Swapping side chains on a minibinder for a Saprospiraceae outer membrane β-barrel protein

The target, an outer membrane protein β-barrel domain-containing protein from a Saprospiraceae bacterium: MRFSYTQILIVAFFLLSYFNASAQFQFGGGMKFNTNNQFKALGLNAKIGKDISEKFDINVDVAYYLATKASWSFDFNLHYRLFNLDDKLILNPTAGINFTRTDFDKDSNSVLNNSLNLGVSLRVPTDKYTYYIEPQWILDNGQFVFSVGVLYPTISR

The 66-residue starting binder: SYDAIGNILLGMVRYTVKNAKEQGVELEYIILFLELFINIFKAAGFDKQAKKLEKVLEEVKKEYNQ

Computed backbone of the complex, before any changes:
Amino acid sequence: MRFSYTQILIVAFFLLSYFNASAQFQFGGGMKFNTNNQFKALGLNAKIGKDISEKFDINVDVAYYLATKASWSFDFNLHYRLFNLDDKLILNPTAGINFTRTDFDKDSNSVLNNSLNLGVSLRVPTDKYTYYIEPQWILDNGQFVFSVGVLYPTISR
Amino acid sequence: SYDAIGNILLGMVRYTVKNAKEQGVELEYIILFLELFINIFKAAGFDKQAKKLEKVLEEVKKEYNQ
């Protein structure tokens, strides 16, 4: 069964809305590097995240890559807070879905590719905000994405 | 070990910088990327790795100022 893009966006919107009533909302952004041969480029991203429990959070991440042709990615990720290393680094195994849109031509629909992804979000909380480093493997085509940035407000250690 | 995590992350950053240069990403963006990582490494206590990245940053800055 294939979901339309509209259905996926509606589901993501309802999930985000559902969680907004019970837990802290976060946003931030940073930079990404995608190793896809057609991109192989640095991008800028924005994140919106929400805690769903003490152990789980979700986020939505939209990235724009600084490449010859405009390309966007959308990630919906679930993070599990596993433990705090050395009281400095919170390890969060991550699983999610990546959608990458590439605008190759002017006369047809954009190519939208989807894939499952696996990775980890390494989080370093400070007084005001939390830094993150997120290595991520997009399973289709073996793409590696390496993200870095900040989330506000900060999380507890 | 904790230091091993820092070394793995350092390798990923070096790979990213190398590939960004090969793709023709403007050095200004590579500098911002490195500065962000250096700050994170210091905050996380990866001091050895932060110092190694500072050397990479200085090399890229030297290149940029040419």

The site was a largely hydrophobic stretch of strands. Two binder helices lay across it, from target Leu85 and Leu89, over Tyr131, Ile133, Phe146 and Val148, to Met31, Phe33 and Leu42. All structures here were computed, and every change in binding comes from a model's assessment of the interface, not from a measurement.

Each candidate was built on the best design so far, called the reference. Swapped residues always belong to the binder, and the residues they touch to the target.

1. The first candidate had methionine in place of Asn19 (helix 1), which lay against target Phe33, and threonine in place of Phe37 (helix 2), which covered Ile133, Phe146 and Val148. In predicted binding, it was a large improvement over the start, and it became the reference. Met19 kept the Phe33 contact, while Thr37 only grazed Val148. The contacts don't explain the gain, though removing a bulky ring may have let the helices settle better.

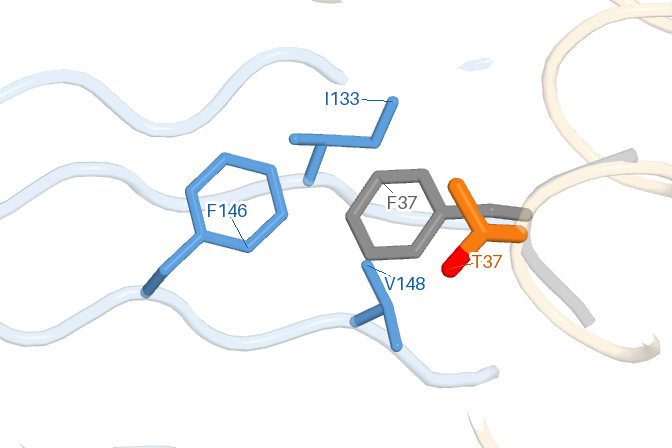
Threonine in place of Phe37 near Ile133, Phe146 and Val148, with the old side chain gray, the new one orange and target residues blue. Only one of the repeated predictions is pictured each time, with dashes for its possible hydrogen bonds; the description keeps to bonds found in a majority of the models.

2. Next came valine in place of Thr16 (helix 1), which touched target Phe33, and alanine in place of Leu32 (helix 2), which touched Met31. The prediction: a better binder, so both swaps were kept. Val16 reached Phe146 as well as Phe33, and Ala32 still met Met31. Trading a hydroxyl for a methyl plausibly suited the two aromatic rings, although that swap was not tested alone.

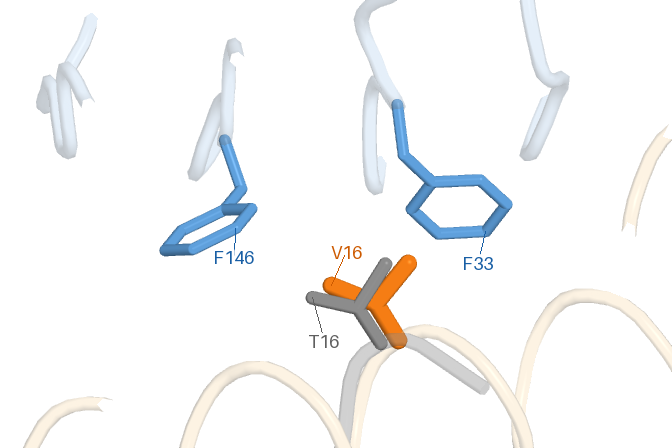
Valine in place of Thr16, with target Phe33 and Phe146.

3. Helix 2 took methionine in place of both Leu36, which rested on Val148, and Ile40, which sat on Tyr131, Ile133 and Val148. The model suggested that this severely hindered recognition of the target. Met36 added Gly149, Met40 traded Val148 for Val124, and binder Leu9 lost Ile133. Flexible, unbranched chains may have fitted this patch less snugly.

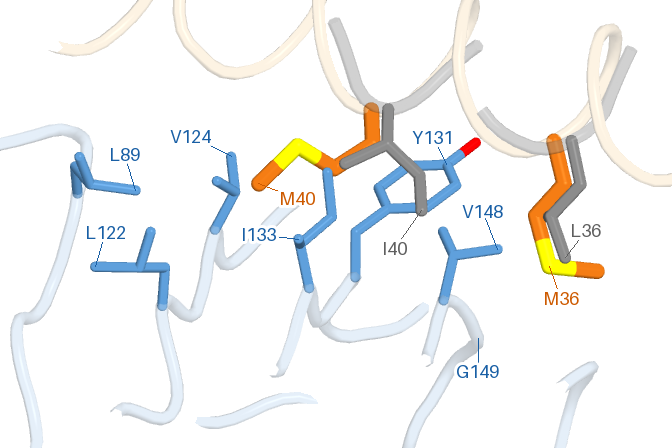
Methionines in place of Leu36 and Ile40, near target Tyr131, Ile133 and Val148.

4. This candidate put methionine in place of Ala20 (helix 1), beside target Phe33, and aspartate in place of Asn39 (helix 2), which only brushed Tyr131. When it was modeled, the complex was stabilized, and it took over as the reference. Met20 stayed on Phe33, Asp39 packed against Tyr131, and binder Tyr29 gained Met31. Closer packing at either position could have been responsible.

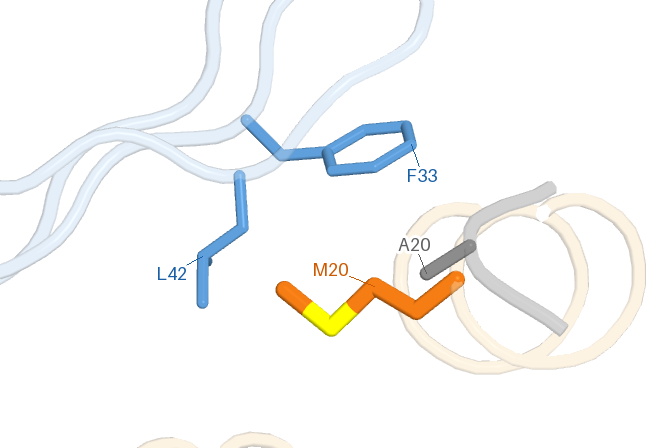
Methionine in place of Ala20, with target Phe33 and Leu42.

5. Two helix 2 neighbors of target Tyr131 changed, with tyrosine in place of Asp39 and asparagine in place of Ala43. For predicted binding, this was a step backward from the reference. Both still touched Tyr131, and Tyr39 even hydrogen-bonded to it, but binder Leu36 lost Tyr131 and Tyr29 lost Met31. The new bond apparently did not repay the disturbed packing.

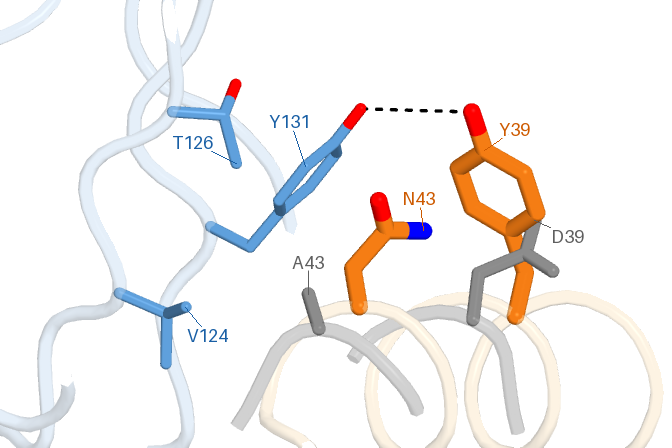
Tyrosine in place of Asp39 and asparagine in place of Ala43, near target Val124, Thr126 and Tyr131.

6. Aspartate went in place of Ser1, at the tip of the chain with no steady contact, and serine in place of Met19, which touched target Phe33 and Lys40. The computed result: essentially no change in binding, so the reference stood. Asp1 found no steady partner, and Ser19 kept only Phe33. Methionine thus looked dispensable here, hinting that the first gain owed more to Thr37.

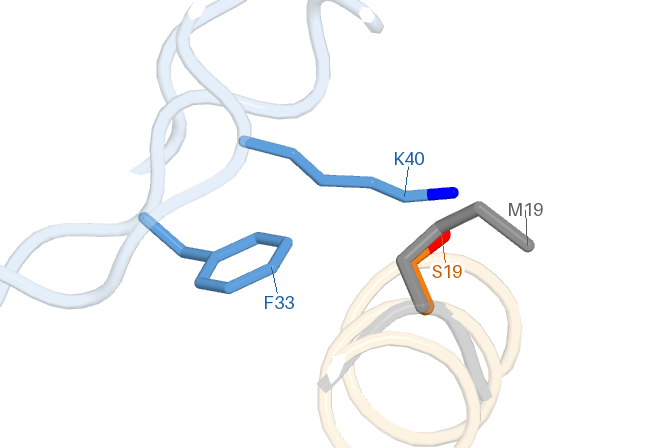
Serine in place of Met19, with target Phe33 and Lys40.

7. Here isoleucine stood in place of Met12 (helix 1), which lay on Pro135 and Phe146, and leucine in place of Phe41 (helix 2), which lay on Ile133. The model suggested little effect on recognition, and neither swap was kept. Ile12 traded Pro135 for Phe144, Leu41 nearly let go of Ile133, and binder Phe46 gained Leu89. Small hydrophobic gains and losses may have canceled.

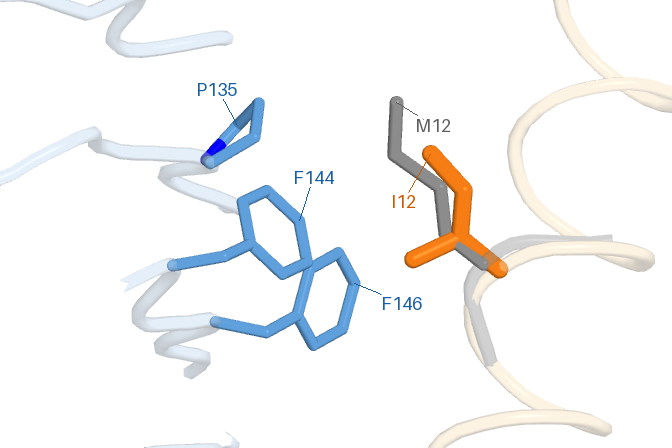
Isoleucine in place of Met12, with target Pro135, Phe144 and Phe146.

8. Two helix 2 residues shrank, with valine in place of Ile40, which sat on Tyr131, Ile133 and Val148, and glycine in place of Ala43, which touched Tyr131. The modeled complex was destabilized. Val40 no longer reached Val148, Gly43 left Tyr131 and only skimmed Lys88 and Val124, and binder Leu9 lost Ile133. The smaller residues probably underfilled the interface, and glycine can also loosen a helix.

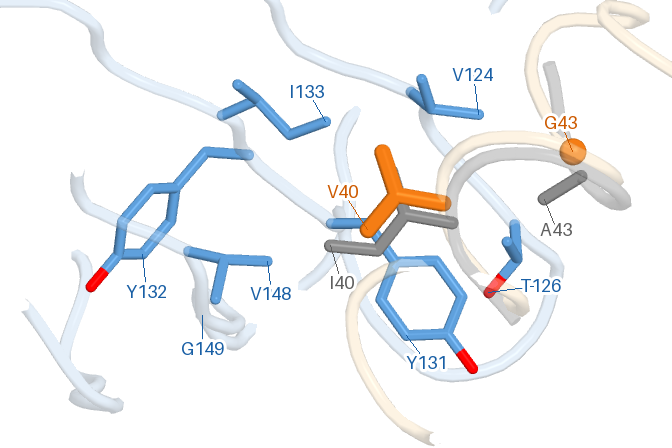
Valine in place of Ile40 and glycine in place of Ala43, near target Tyr131, Ile133 and Val148.

9. An aromatic ring moved along helix 2, with leucine in place of binder Phe33, which spanned Met31, Phe146 and Val148, and phenylalanine in place of Leu36, which touched Tyr131 and Val148. In terms of predicted binding, this was a large step backward. Leu33 held only Met31. Phe36 added Gly149 and Val150, but binder Tyr29 and Ala32 lost Met31, and Asp39 lost Tyr131. The relocated ring may have propped the helix away from the strands.

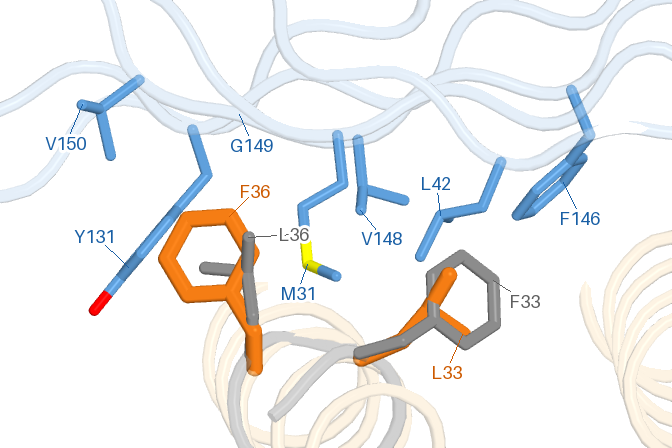
Leucine in place of binder Phe33 and phenylalanine in place of Leu36, near target Met31, Phe146 and Val148.

10. This one carried tryptophan in place of Met12, which touched Pro135 and Phe146, and phenylalanine in place of Ala32, which touched Met31. The forecast: no real change in binding, and the reference stayed. Both rings kept the old partners, and binder Met19 picked up Thr35. These positions seemed to have room for bulk without profiting from it.

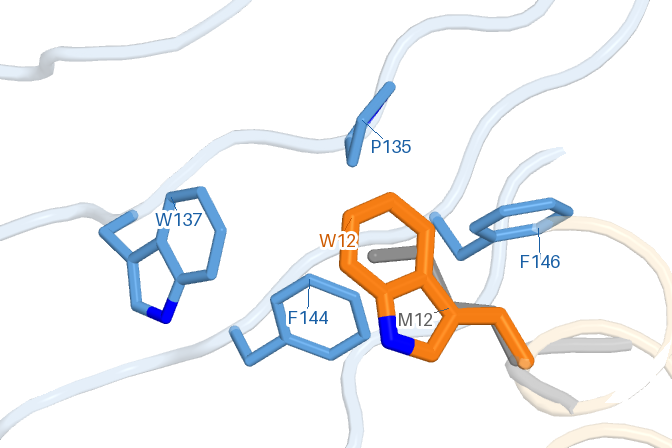
Tryptophan in place of Met12, with target Pro135, Trp137, Phe144 and Phe146.

11. Glutamate went in place of Tyr15 (helix 1), which leaned on Thr35 in a target loop, and lysine in place of Ile40, on Tyr131, Ile133 and Val148. The model suggested that recognition was badly hindered. It could not place the binder with confidence, so no new contacts could be read. Burying a charge on that hydrophobic patch was a likely cause, though losing Tyr15 may have contributed.

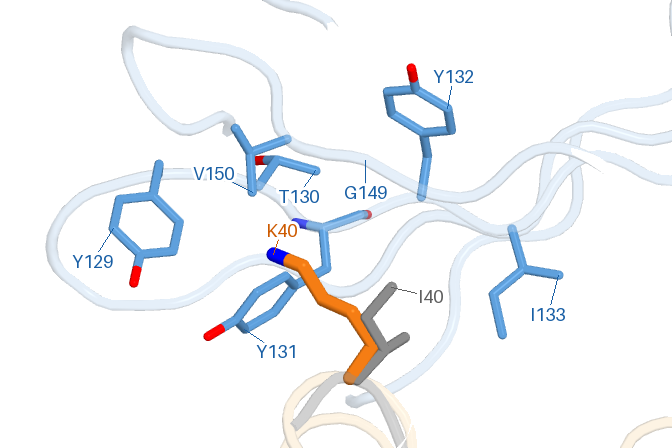
Lysine in place of Ile40, laid onto the earlier design's pose, near target Tyr131, Ile133 and Gly149.

12. Helix 1 received valine in place of Ile5, which grazed Leu85 and Leu89, and isoleucine in place of Met20, on target Phe33. The modeled complex was about as stable as before, and the swaps were dropped. Val5 brushed only Leu89, while Ile20 added Leu42, which binder Tyr29 lost. Binder Gln23 left Lys40 for Ala41 and a hydrogen bond to the Leu42 backbone, and Met19 gained Thr35. The contacts seemed reshuffled more than improved.

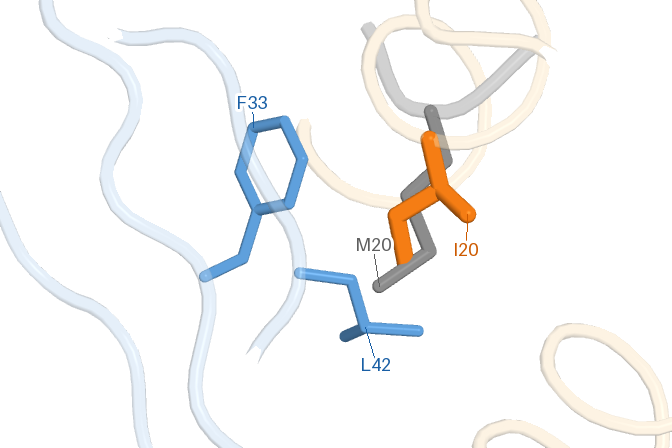
Isoleucine in place of Met20, with target Phe33 and Leu42.

13. Next were tryptophan in place of Ile5, in light contact with Leu85 and Leu89, and valine in place of Ala44 (helix 2), which rested on Val124. Predicted binding fell back from the reference. Trp5 packed against Leu85 and Leu91, and Val44 added Lys88 and Leu89, but binder Tyr2 lost Leu89. The extra bulk may have crowded this end of the site.

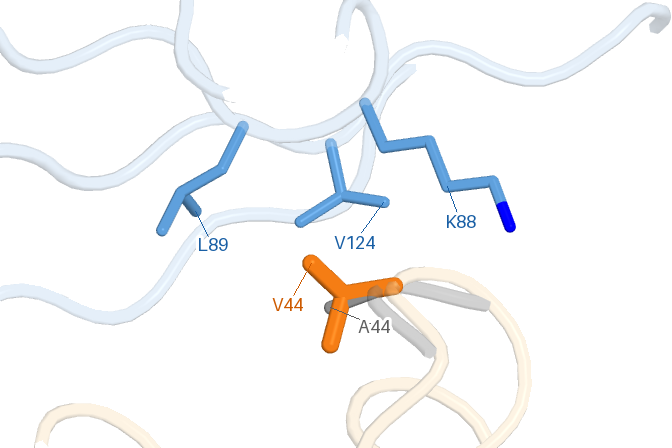
Valine in place of Ala44, with target Lys88, Leu89 and Val124.

14. This candidate had aspartate in place of Tyr2 (helix 1), which covered Leu85 and Leu89, and glutamine in place of Ile40, on Tyr131, Ile133 and Val148. The prediction: a much worse binder. No reliable binding arrangement emerged. Both swaps set polar groups against hydrophobic surface, so either could have done the damage.

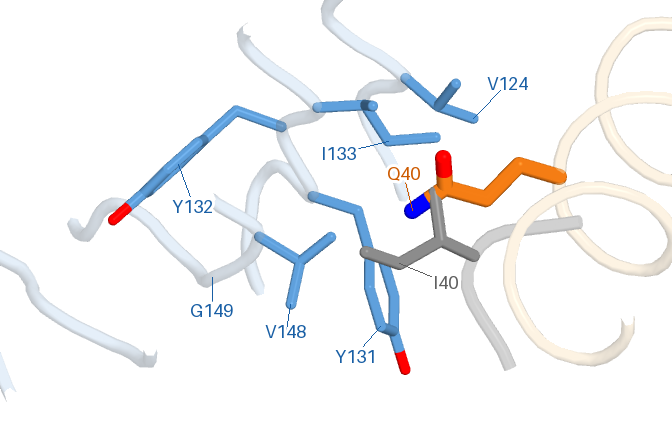
Glutamine in place of Ile40, near target Tyr131, Ile133 and Val148.

15. Alanine went in place of Val13 (helix 1), which touched Phe146, and leucine in place of Ala43, which touched Tyr131. The model suggested that recognition was much the same, so the reference remained. Ala13 kept Phe146, Leu43 added Thr126, and binder Phe46 gained Leu89, while Asp39 lost Tyr131 and Ala44 lost Val124. Leucine's longer reach perhaps came at its neighbors' expense.

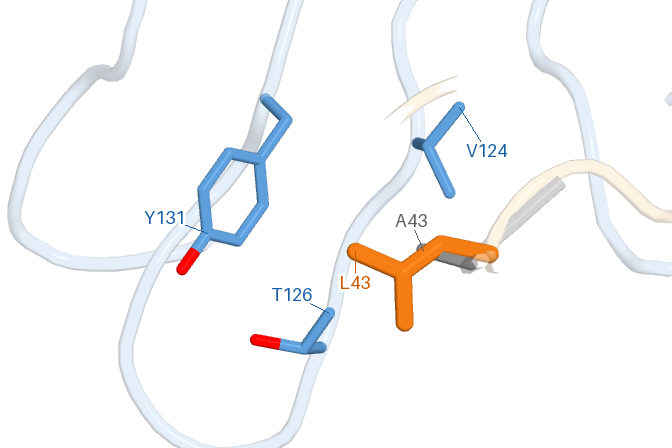
Leucine in place of Ala43, with target Val124, Thr126 and Tyr131.

16. Helix 1 took arginine in place of Met20, on target Phe33, and leucine in place of Glu22, which just reached target Lys40. In the model, the complex was destabilized. Arg20 still met Phe33, Leu22 had no steady partner, and binder Tyr29 and Asp39 lost Met31 and Tyr131, respectively. Both swaps made the binder more positive near target Lys40, which may have been unfavorable.

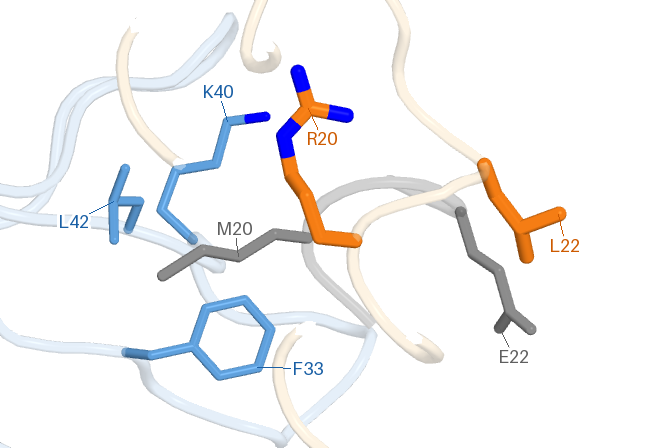
Arginine in place of Met20 and leucine in place of Glu22, with target Phe33, Lys40 and Leu42.

17. Threonine went in place of Met12, which touched Pro135 and Phe146, and tryptophan in place of Met19, which touched target Phe33 and Lys40. In predicted binding, this was neither a gain nor a loss, and it was not adopted. Thr12 kept only Phe146, and Trp19 traded Lys40 for Thr35. Both positions again appeared tolerant.

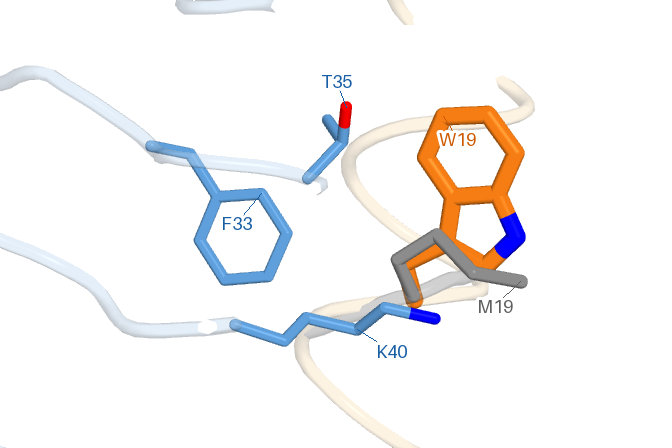
Tryptophan in place of Met19, with target Phe33, Thr35 and Lys40.

The best design overall was candidate 4, carrying Val16, Met19, Met20, Ala32, Thr37 and Asp39. It was predicted to bind far better than the start, with a confidently modeled interface.

Its sequence: SYDAIGNILLGMVRYVVKMMKEQGVELEYIIAFLELTIDIFKAAGFDKQAKKLEKVLEEVKKEYNQ

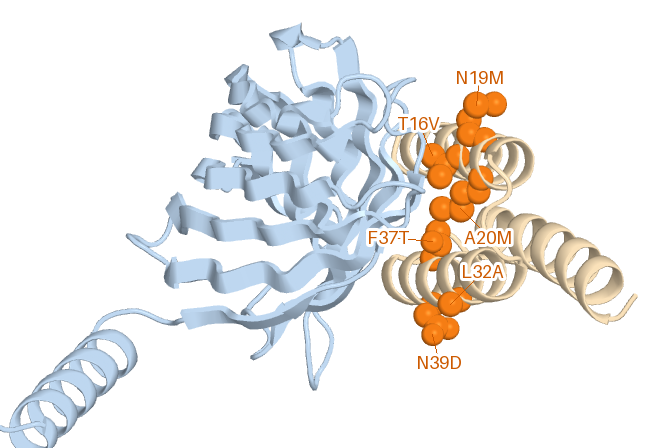
The whole final complex, with the target pale blue, the binder pale orange and side chains that differ from the start as orange spheres.

For this target, the predictions favored well-fitted hydrophobic packing over sheer bulk, with the caveat that every swap was tested in a pair. Helix 2 supplied the core: binder Phe33 across Met31, Phe146 and Val148, Leu36 on Tyr131 and Val148, and Ile40 on Tyr131, Ile133 and Val148. Every candidate that altered one of these fared worse. Nearby, the model favored designs with a small threonine at 37, aspartate at 39 and alanine at 44.

On helix 1, it favored valine at 16 and methionine or isoleucine at 20, against target Phe33. The best design also kept Tyr2 on Leu85 and Leu89, and Leu9 on Leu122 and Ile133. Binder positions 12, 19 and 32 accepted both small and large side chains.

The predictions argued most strongly against polar or charged residues at 40, methionines at 36 and 40, and moving the ring from 33 to 36. Arginine at 20, glycine or asparagine at 43, and added bulk at 5 and 44 also appeared only in designs predicted to bind worse.